# Mutating an antibody Fv against a DUF4440 domain-containing protein

Target, a DUF4440 domain-containing protein from Burkholderiaceae: MDENGIRELEGRLQKAMLSSDADALDALLADDLSFVDATGKVWTKTDDLNGHRYGLQRIEQLDVEEQTVRVYEKCAVTVTRVALRGSFGGAPFAGSLRYTRTWCETGGAWRVVAAHCGLVPF

Starting Fv, with heavy (H:) and light (L:) chains each numbered sequentially: VH: QVQLVQSGAEVKKPGASVKVSCKGSGYSYDYIVIHWVRQAPGQRLEWIGEIDVQFGTTKYNQKFKGRVTLTVDISASTAYMELSSLRSEDTAVYYCARKNILKGDVIWGQGTLVTVSS VL: DVVMTQSPLSLPVTPGEPASISCRSSQSLKRSKGFSLLNWYLQKPGQSPQLLIYGASNRASGVPDRFSGSGSGTDFTLKISRVEAEDVGVYYCMQDLVAPRTFGQGTKVEIK

All structures and effects described here were predicted by a model, and none was measured experimentally.

## H:K99Y + L:S32T + L:L37D

With H:K99Y + L:S32T + L:L37D introduced, predicted affinity fell sharply. H:Lys99 and L:Leu37 had both rested against target Tyr54, while L:Ser32 had grazed target Ala22, Asp23 and Arg53. The mutant could not be placed reliably, so its contacts were unknown. A carboxylate replacing leucine beside an aromatic ring may have been costly, but no mutation could be blamed individually.

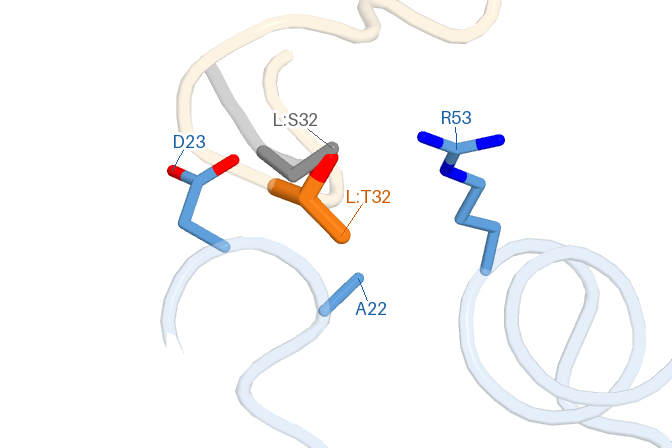
L:S32T overlaid on the earlier pose, with the old side chain gray, the new one orange, and target Ala22, Asp23 and Arg53 blue. Here and below, any dashes link polar atoms that lie close in one sampled model; the description keeps to bonds found in a majority of the models.

## H:T57A + H:G104I + L:L37F

H:T57A + H:G104I + L:L37F seemed to diminish modelled affinity greatly, leaving the binding mode uncertain. Alanine lacked the hydroxyl of H:Thr57, a residue that had hydrogen-bonded to the backbone of target Gly89. The other mutations added bulk at H:Gly104, which had no stable target contact, and at L:Leu37, beside target Tyr54. Either a lost bond or crowding could have been responsible.

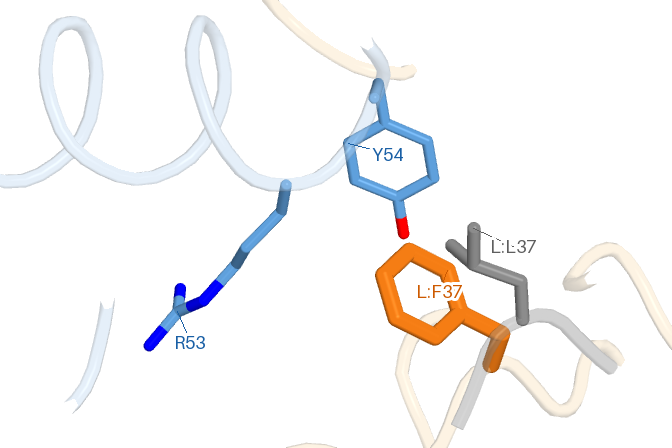
L:L37F with target Arg53 and Tyr54.

## L:D96G

Grafting L:D96G onto the starting design loosened its predicted grip severely. L:Asp96, in CDR-L3, had only brushed target Tyr54, and the mutant gave no dependable complex, so contacts did not explain the loss. The aspartate may have supported the neighbouring loops in a way that flexible glycine could not.

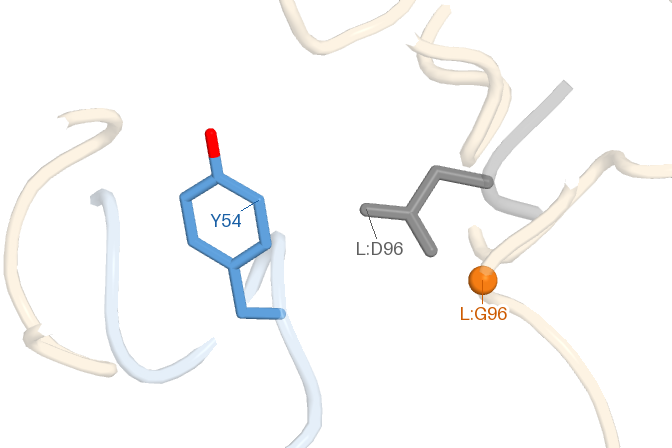
L:D96G with target Tyr54.

## H:Y31T + H:K99F + H:I101L

H:Y31T + H:K99F + H:I101L was predicted to render the Fv far less potent at binding. H:Tyr31 had lain against target Lys41, Trp43, Leu56 and Phe88. H:Lys99 and H:Ile101 had both met target Tyr54, with the isoleucine also reaching target Leu56. No trustworthy arrangement emerged for the mutant. Reshaping CDR-H3 around Tyr54 was one plausible cause, though its effect could not be separated from the CDR-H1 change.

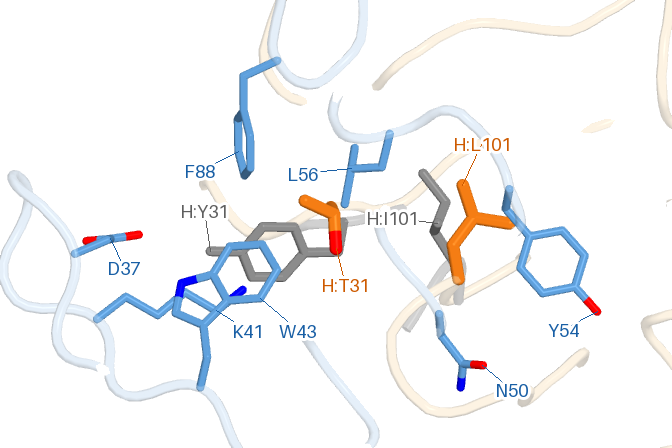
H:Y31T + H:I101L with target Asp37, Lys41, Trp43, Asn50, Tyr54, Leu56 and Phe88.

## L:G55S

With L:G55S introduced, computed affinity dropped steeply. L:Gly55, in CDR-L2, had been in marginal contact with target Tyr54, and the serine's position could not be established. Glycine fits tight spaces and adopts backbone angles that other residues resist, so even a small side chain may have been too much here.

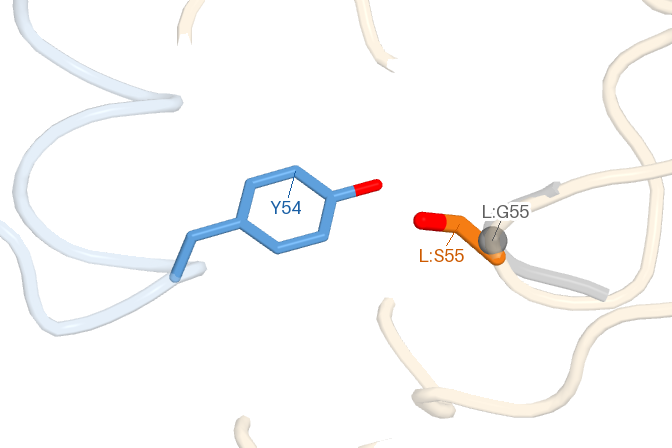
L:G55S overlaid on the earlier pose, with target Tyr54.

## H:T57D

H:T57D appeared to reduce predicted affinity drastically. Besides bonding to the backbone of target Gly89, H:Thr57 had fitted against target Gly90, whereas the mutant had no well-defined placement. Aspartate lacks both threonine's hydrogen-bond donor and its methyl group, so it probably suited this stretch of backbone poorly. The alanine tried earlier had also removed the donor.

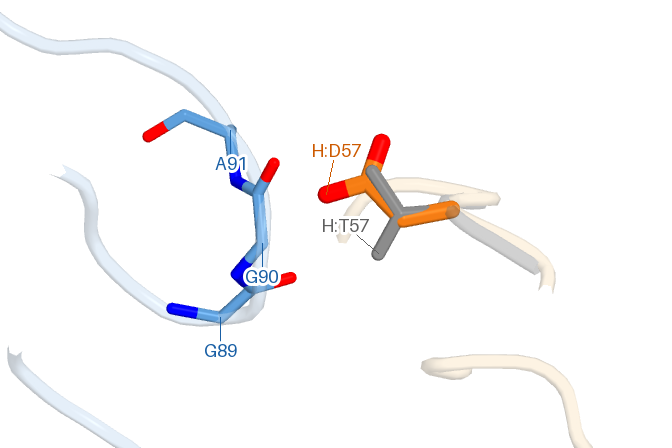
H:T57D overlaid on the earlier pose, with target Gly89, Gly90 and Ala91.

## L:R31W

Adding L:R31W to the starting design greatly weakened its modelled grip. L:Arg31 had hydrogen-bonded to the backbone of target Ser20, His52 and Arg53 and leaned on Arg53, despite the nearby positive charge of target Arg58. The mutant complex was too uncertain to interpret, but a rigid indole was unlikely to reproduce the bonds of a long arginine with several donors.

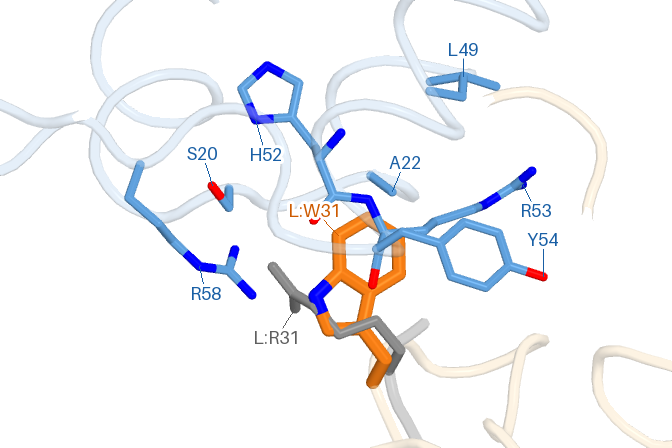
L:R31W overlaid on the earlier pose, with target residues including Ser20, His52, Arg53 and Arg58.

## H:D52L

H:D52L was predicted to make the Fv a more potent binder than the starting design. H:Asp52, in CDR-H2, had scarcely reached target Gly89, whereas leucine settled against it. A nonpolar side chain probably covered this loop without the cost of stripping water from a charge. The mutant became the best design so far.

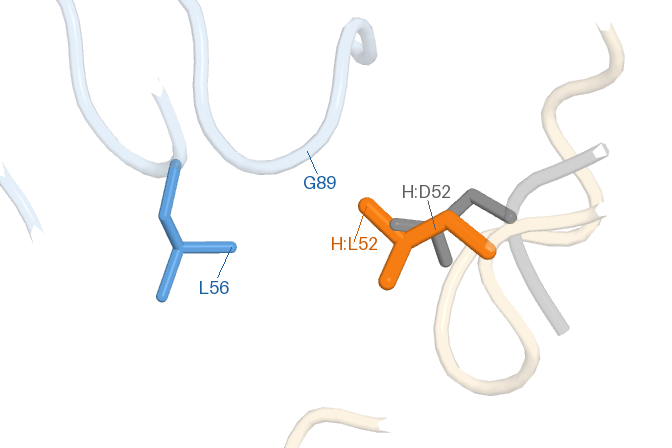
H:D52L with target Leu56 and Gly89.

## L:S32D

With L:S32D added, predicted affinity rose. In place of serine's glancing contacts, L:Asp32 nestled against target Ala22 and formed a salt bridge with target Arg53. It also lay near the negative charge of target Asp23, but the gains apparently outweighed that repulsion. L:S32D was carried forward alongside H:D52L.

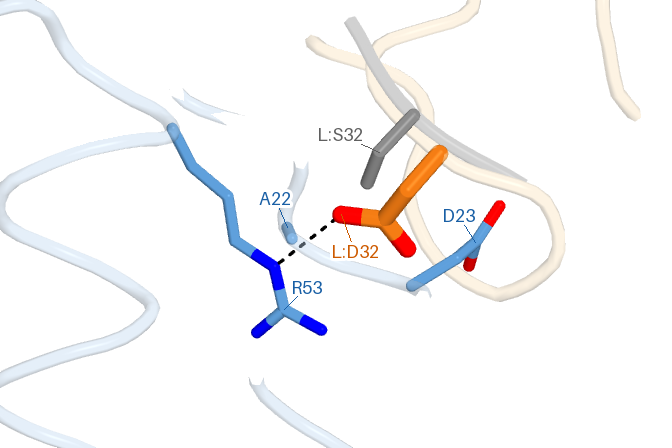
L:S32D with target Ala22, Asp23 and Arg53.

## L:D32R

L:D32R seemed to cut computed affinity heavily relative to the best design so far, and no reliable complex was obtained. The reversal removed the acidic partner of target Arg53 and put a long, positive side chain in its place. Although target Asp23 might have attracted an arginine, the result suggested that Arg53 mattered more at this position. L:Asp32 stayed.

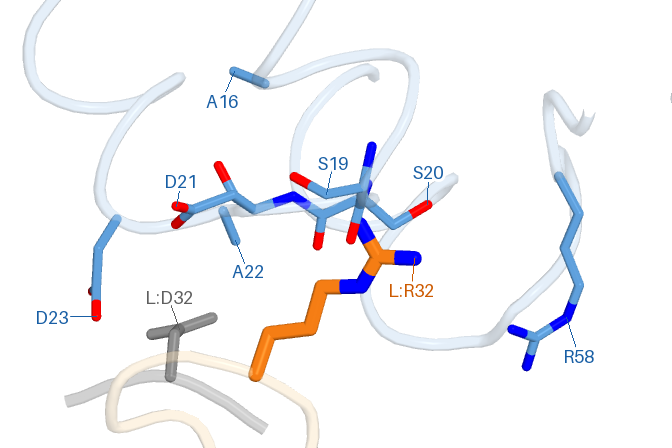
L:D32R overlaid on the earlier pose, with target residues including Asp21, Ala22, Asp23 and Arg58.

## H:F55V

Grafting H:F55V onto the best design so far left its predicted grip about the same. H:Phe55 had pressed against target Phe88, Gly89 and Ala91, which the smaller valine only skimmed. The ring's contacts therefore seemed to contribute little overall. With no clear gain, phenylalanine was retained.

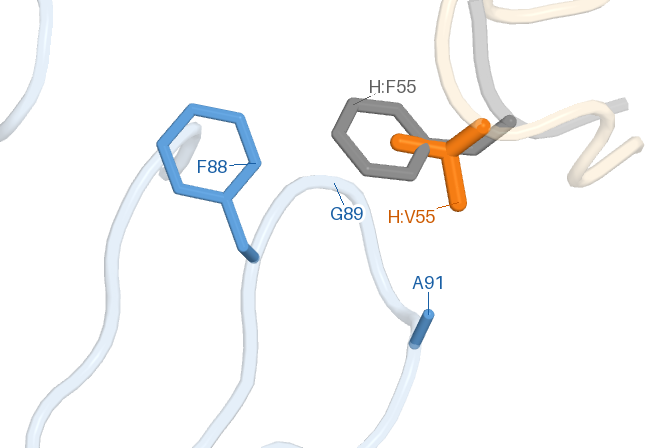
H:F55V with target Phe88, Gly89 and Ala91.

## H:K103N

H:K103N rendered the Fv less potent at binding in the predictions and was not kept. H:Lys103 had formed a salt bridge with target Asp47, while the shorter, neutral asparagine made only faint contact with target Asn50. A separate bridge between H:Asp30 and target Lys41 also disappeared, so the cost may have extended beyond the mutated site.

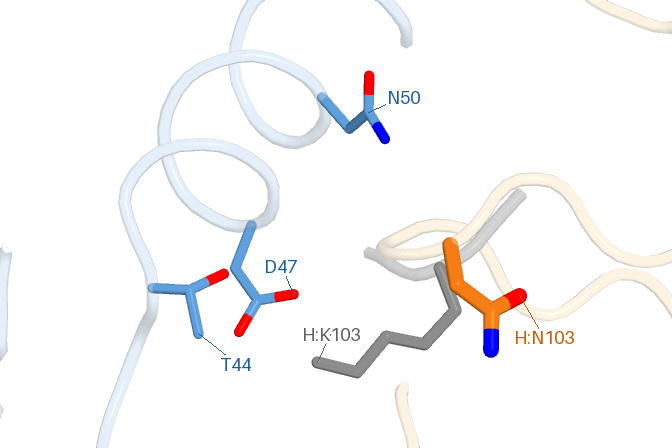
H:K103N with target Thr44, Asp47 and Asn50.

## H:F55Y

With H:F55Y introduced, modelled affinity fell. Tyrosine met target Phe88, Gly89 and Ala91 just as phenylalanine had, so the contacts offered no explanation. Since valine had been tolerated, the position may have been more sensitive to an added hydroxyl than to a loss of bulk. H:Phe55 again remained.

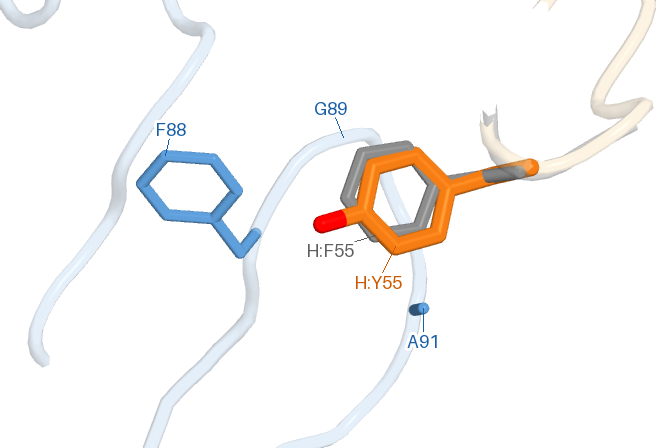
H:F55Y with target Phe88, Gly89 and Ala91.

## H:Y31P + H:L52F + L:G34S

H:Y31P + H:L52F + L:G34S seemed to enhance predicted affinity, and all three mutations were carried forward. H:Pro31 kept the tyrosine's contact with target Leu56 but gave up target Lys41, Trp43 and Phe88. H:Phe52 still met target Gly89 and now also reached target Leu56 and Phe88. Where L:Gly34 had grazed target Asp23, serine hydrogen-bonded to target Arg53.

Elsewhere, H:Phe55 lost its contact with target Gly89, as did H:Leu102 with target Leu56. The new ring may have taken over part of the hydrophobic patch that H:Tyr31 had covered, but the gain could only be credited to the combination.

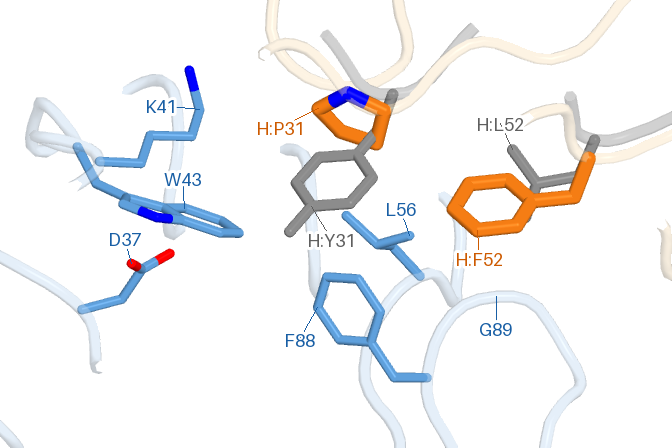
H:Y31P + H:L52F with target Asp37, Lys41, Trp43, Leu56, Phe88 and Gly89.

## H:G104Y + L:G55S + L:D96N

Grafting H:G104Y + L:G55S + L:D96N onto the best design so far loosened its computed grip drastically and left its placement unresolved. All three original residues had lightly touched target Tyr54, and H:Gly104 had also brushed target Asn50. L:G55S had been very damaging alone in the starting design and might have sufficed here, so little could be concluded about the other two.

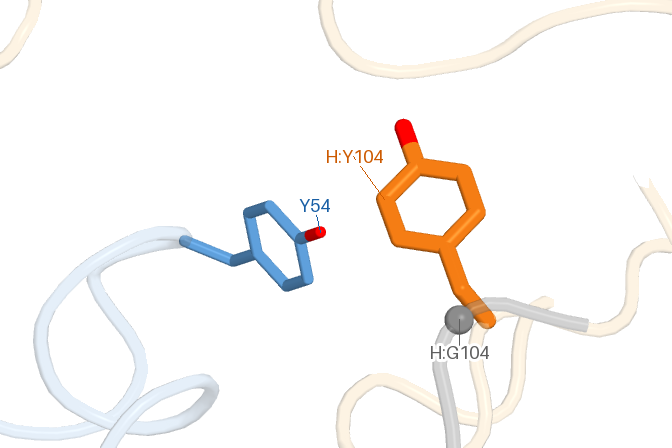
H:G104Y with target Tyr54.

## H:P31V + H:L102Y + H:K103H

H:P31V + H:L102Y + H:K103H was predicted to leave the Fv a far weaker binder than the best design so far, with no credible bound structure. H:Pro31 had contacted target Leu56. H:Leu102 had sat against target Trp43 and Asp47, its backbone hydrogen-bonding to target Asn50. Tyrosine may have crowded that site, and a mostly neutral histidine probably could not keep the H:Lys103 bridge to target Asp47, but these effects were not separated.

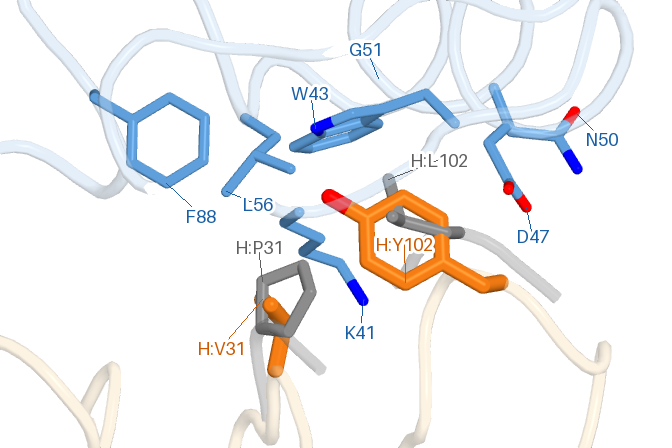
H:L102Y + H:P31V with target residues including Trp43, Asp47, Asn50 and Leu56.

## The final design and what the target favors

The best design overall carried H:Y31P + H:D52F + L:S32D + L:G34S relative to the start. It was predicted to bind far better, with a confidently modelled interface.

Final Fv: VH: QVQLVQSGAEVKKPGASVKVSCKGSGYSYDPIVIHWVRQAPGQRLEWIGEIFVQFGTTKYNQKFKGRVTLTVDISASTAYMELSSLRSEDTAVYYCARKNILKGDVIWGQGTLVTVSS VL: DVVMTQSPLSLPVTPGEPASISCRSSQSLKRDKSFSLLNWYLQKPGQSPQLLIYGASNRASGVPDRFSGSGSGTDFTLKISRVEAEDVGVYYCMQDLVAPRTFGQGTKVEIK

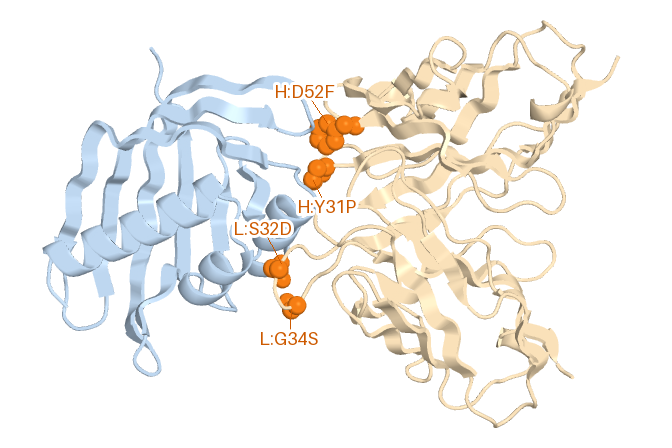
The final complex, with the target pale blue, the binder pale orange and side chains that differ from the start as orange spheres.

Around target Arg53, the predictions favored a polar CDR-L1: L:Arg31 for backbone hydrogen bonding and L:Asp32 for a salt bridge, possibly helped by the hydroxyl of L:Ser34. Target Asp47 was best matched by the positive charge of H:Lys103, and target Lys41 paired with H:Asp30.

Nonpolar side chains carried much of the remaining interface. H:Ile101, L:Phe35 and L:Leu37 surrounded target Tyr54, H:Leu102 met target Trp43, and H:Pro31 and H:Phe52 covered target Leu56. Beside target Gly89, the predictions preferred a hydrophobic residue at H:52 and a hydrogen-bonding threonine at H:57, while H:55 accepted either phenylalanine or valine.

The predictions argued against aspartate at H:52 or H:57, tyrosine at H:55, asparagine at H:103, tryptophan at L:31 and arginine at L:32. They also favored leaving the surroundings of target Tyr54 intact, including L:Gly55 and L:Asp96, where single mutations were very costly despite the slight contacts those residues made.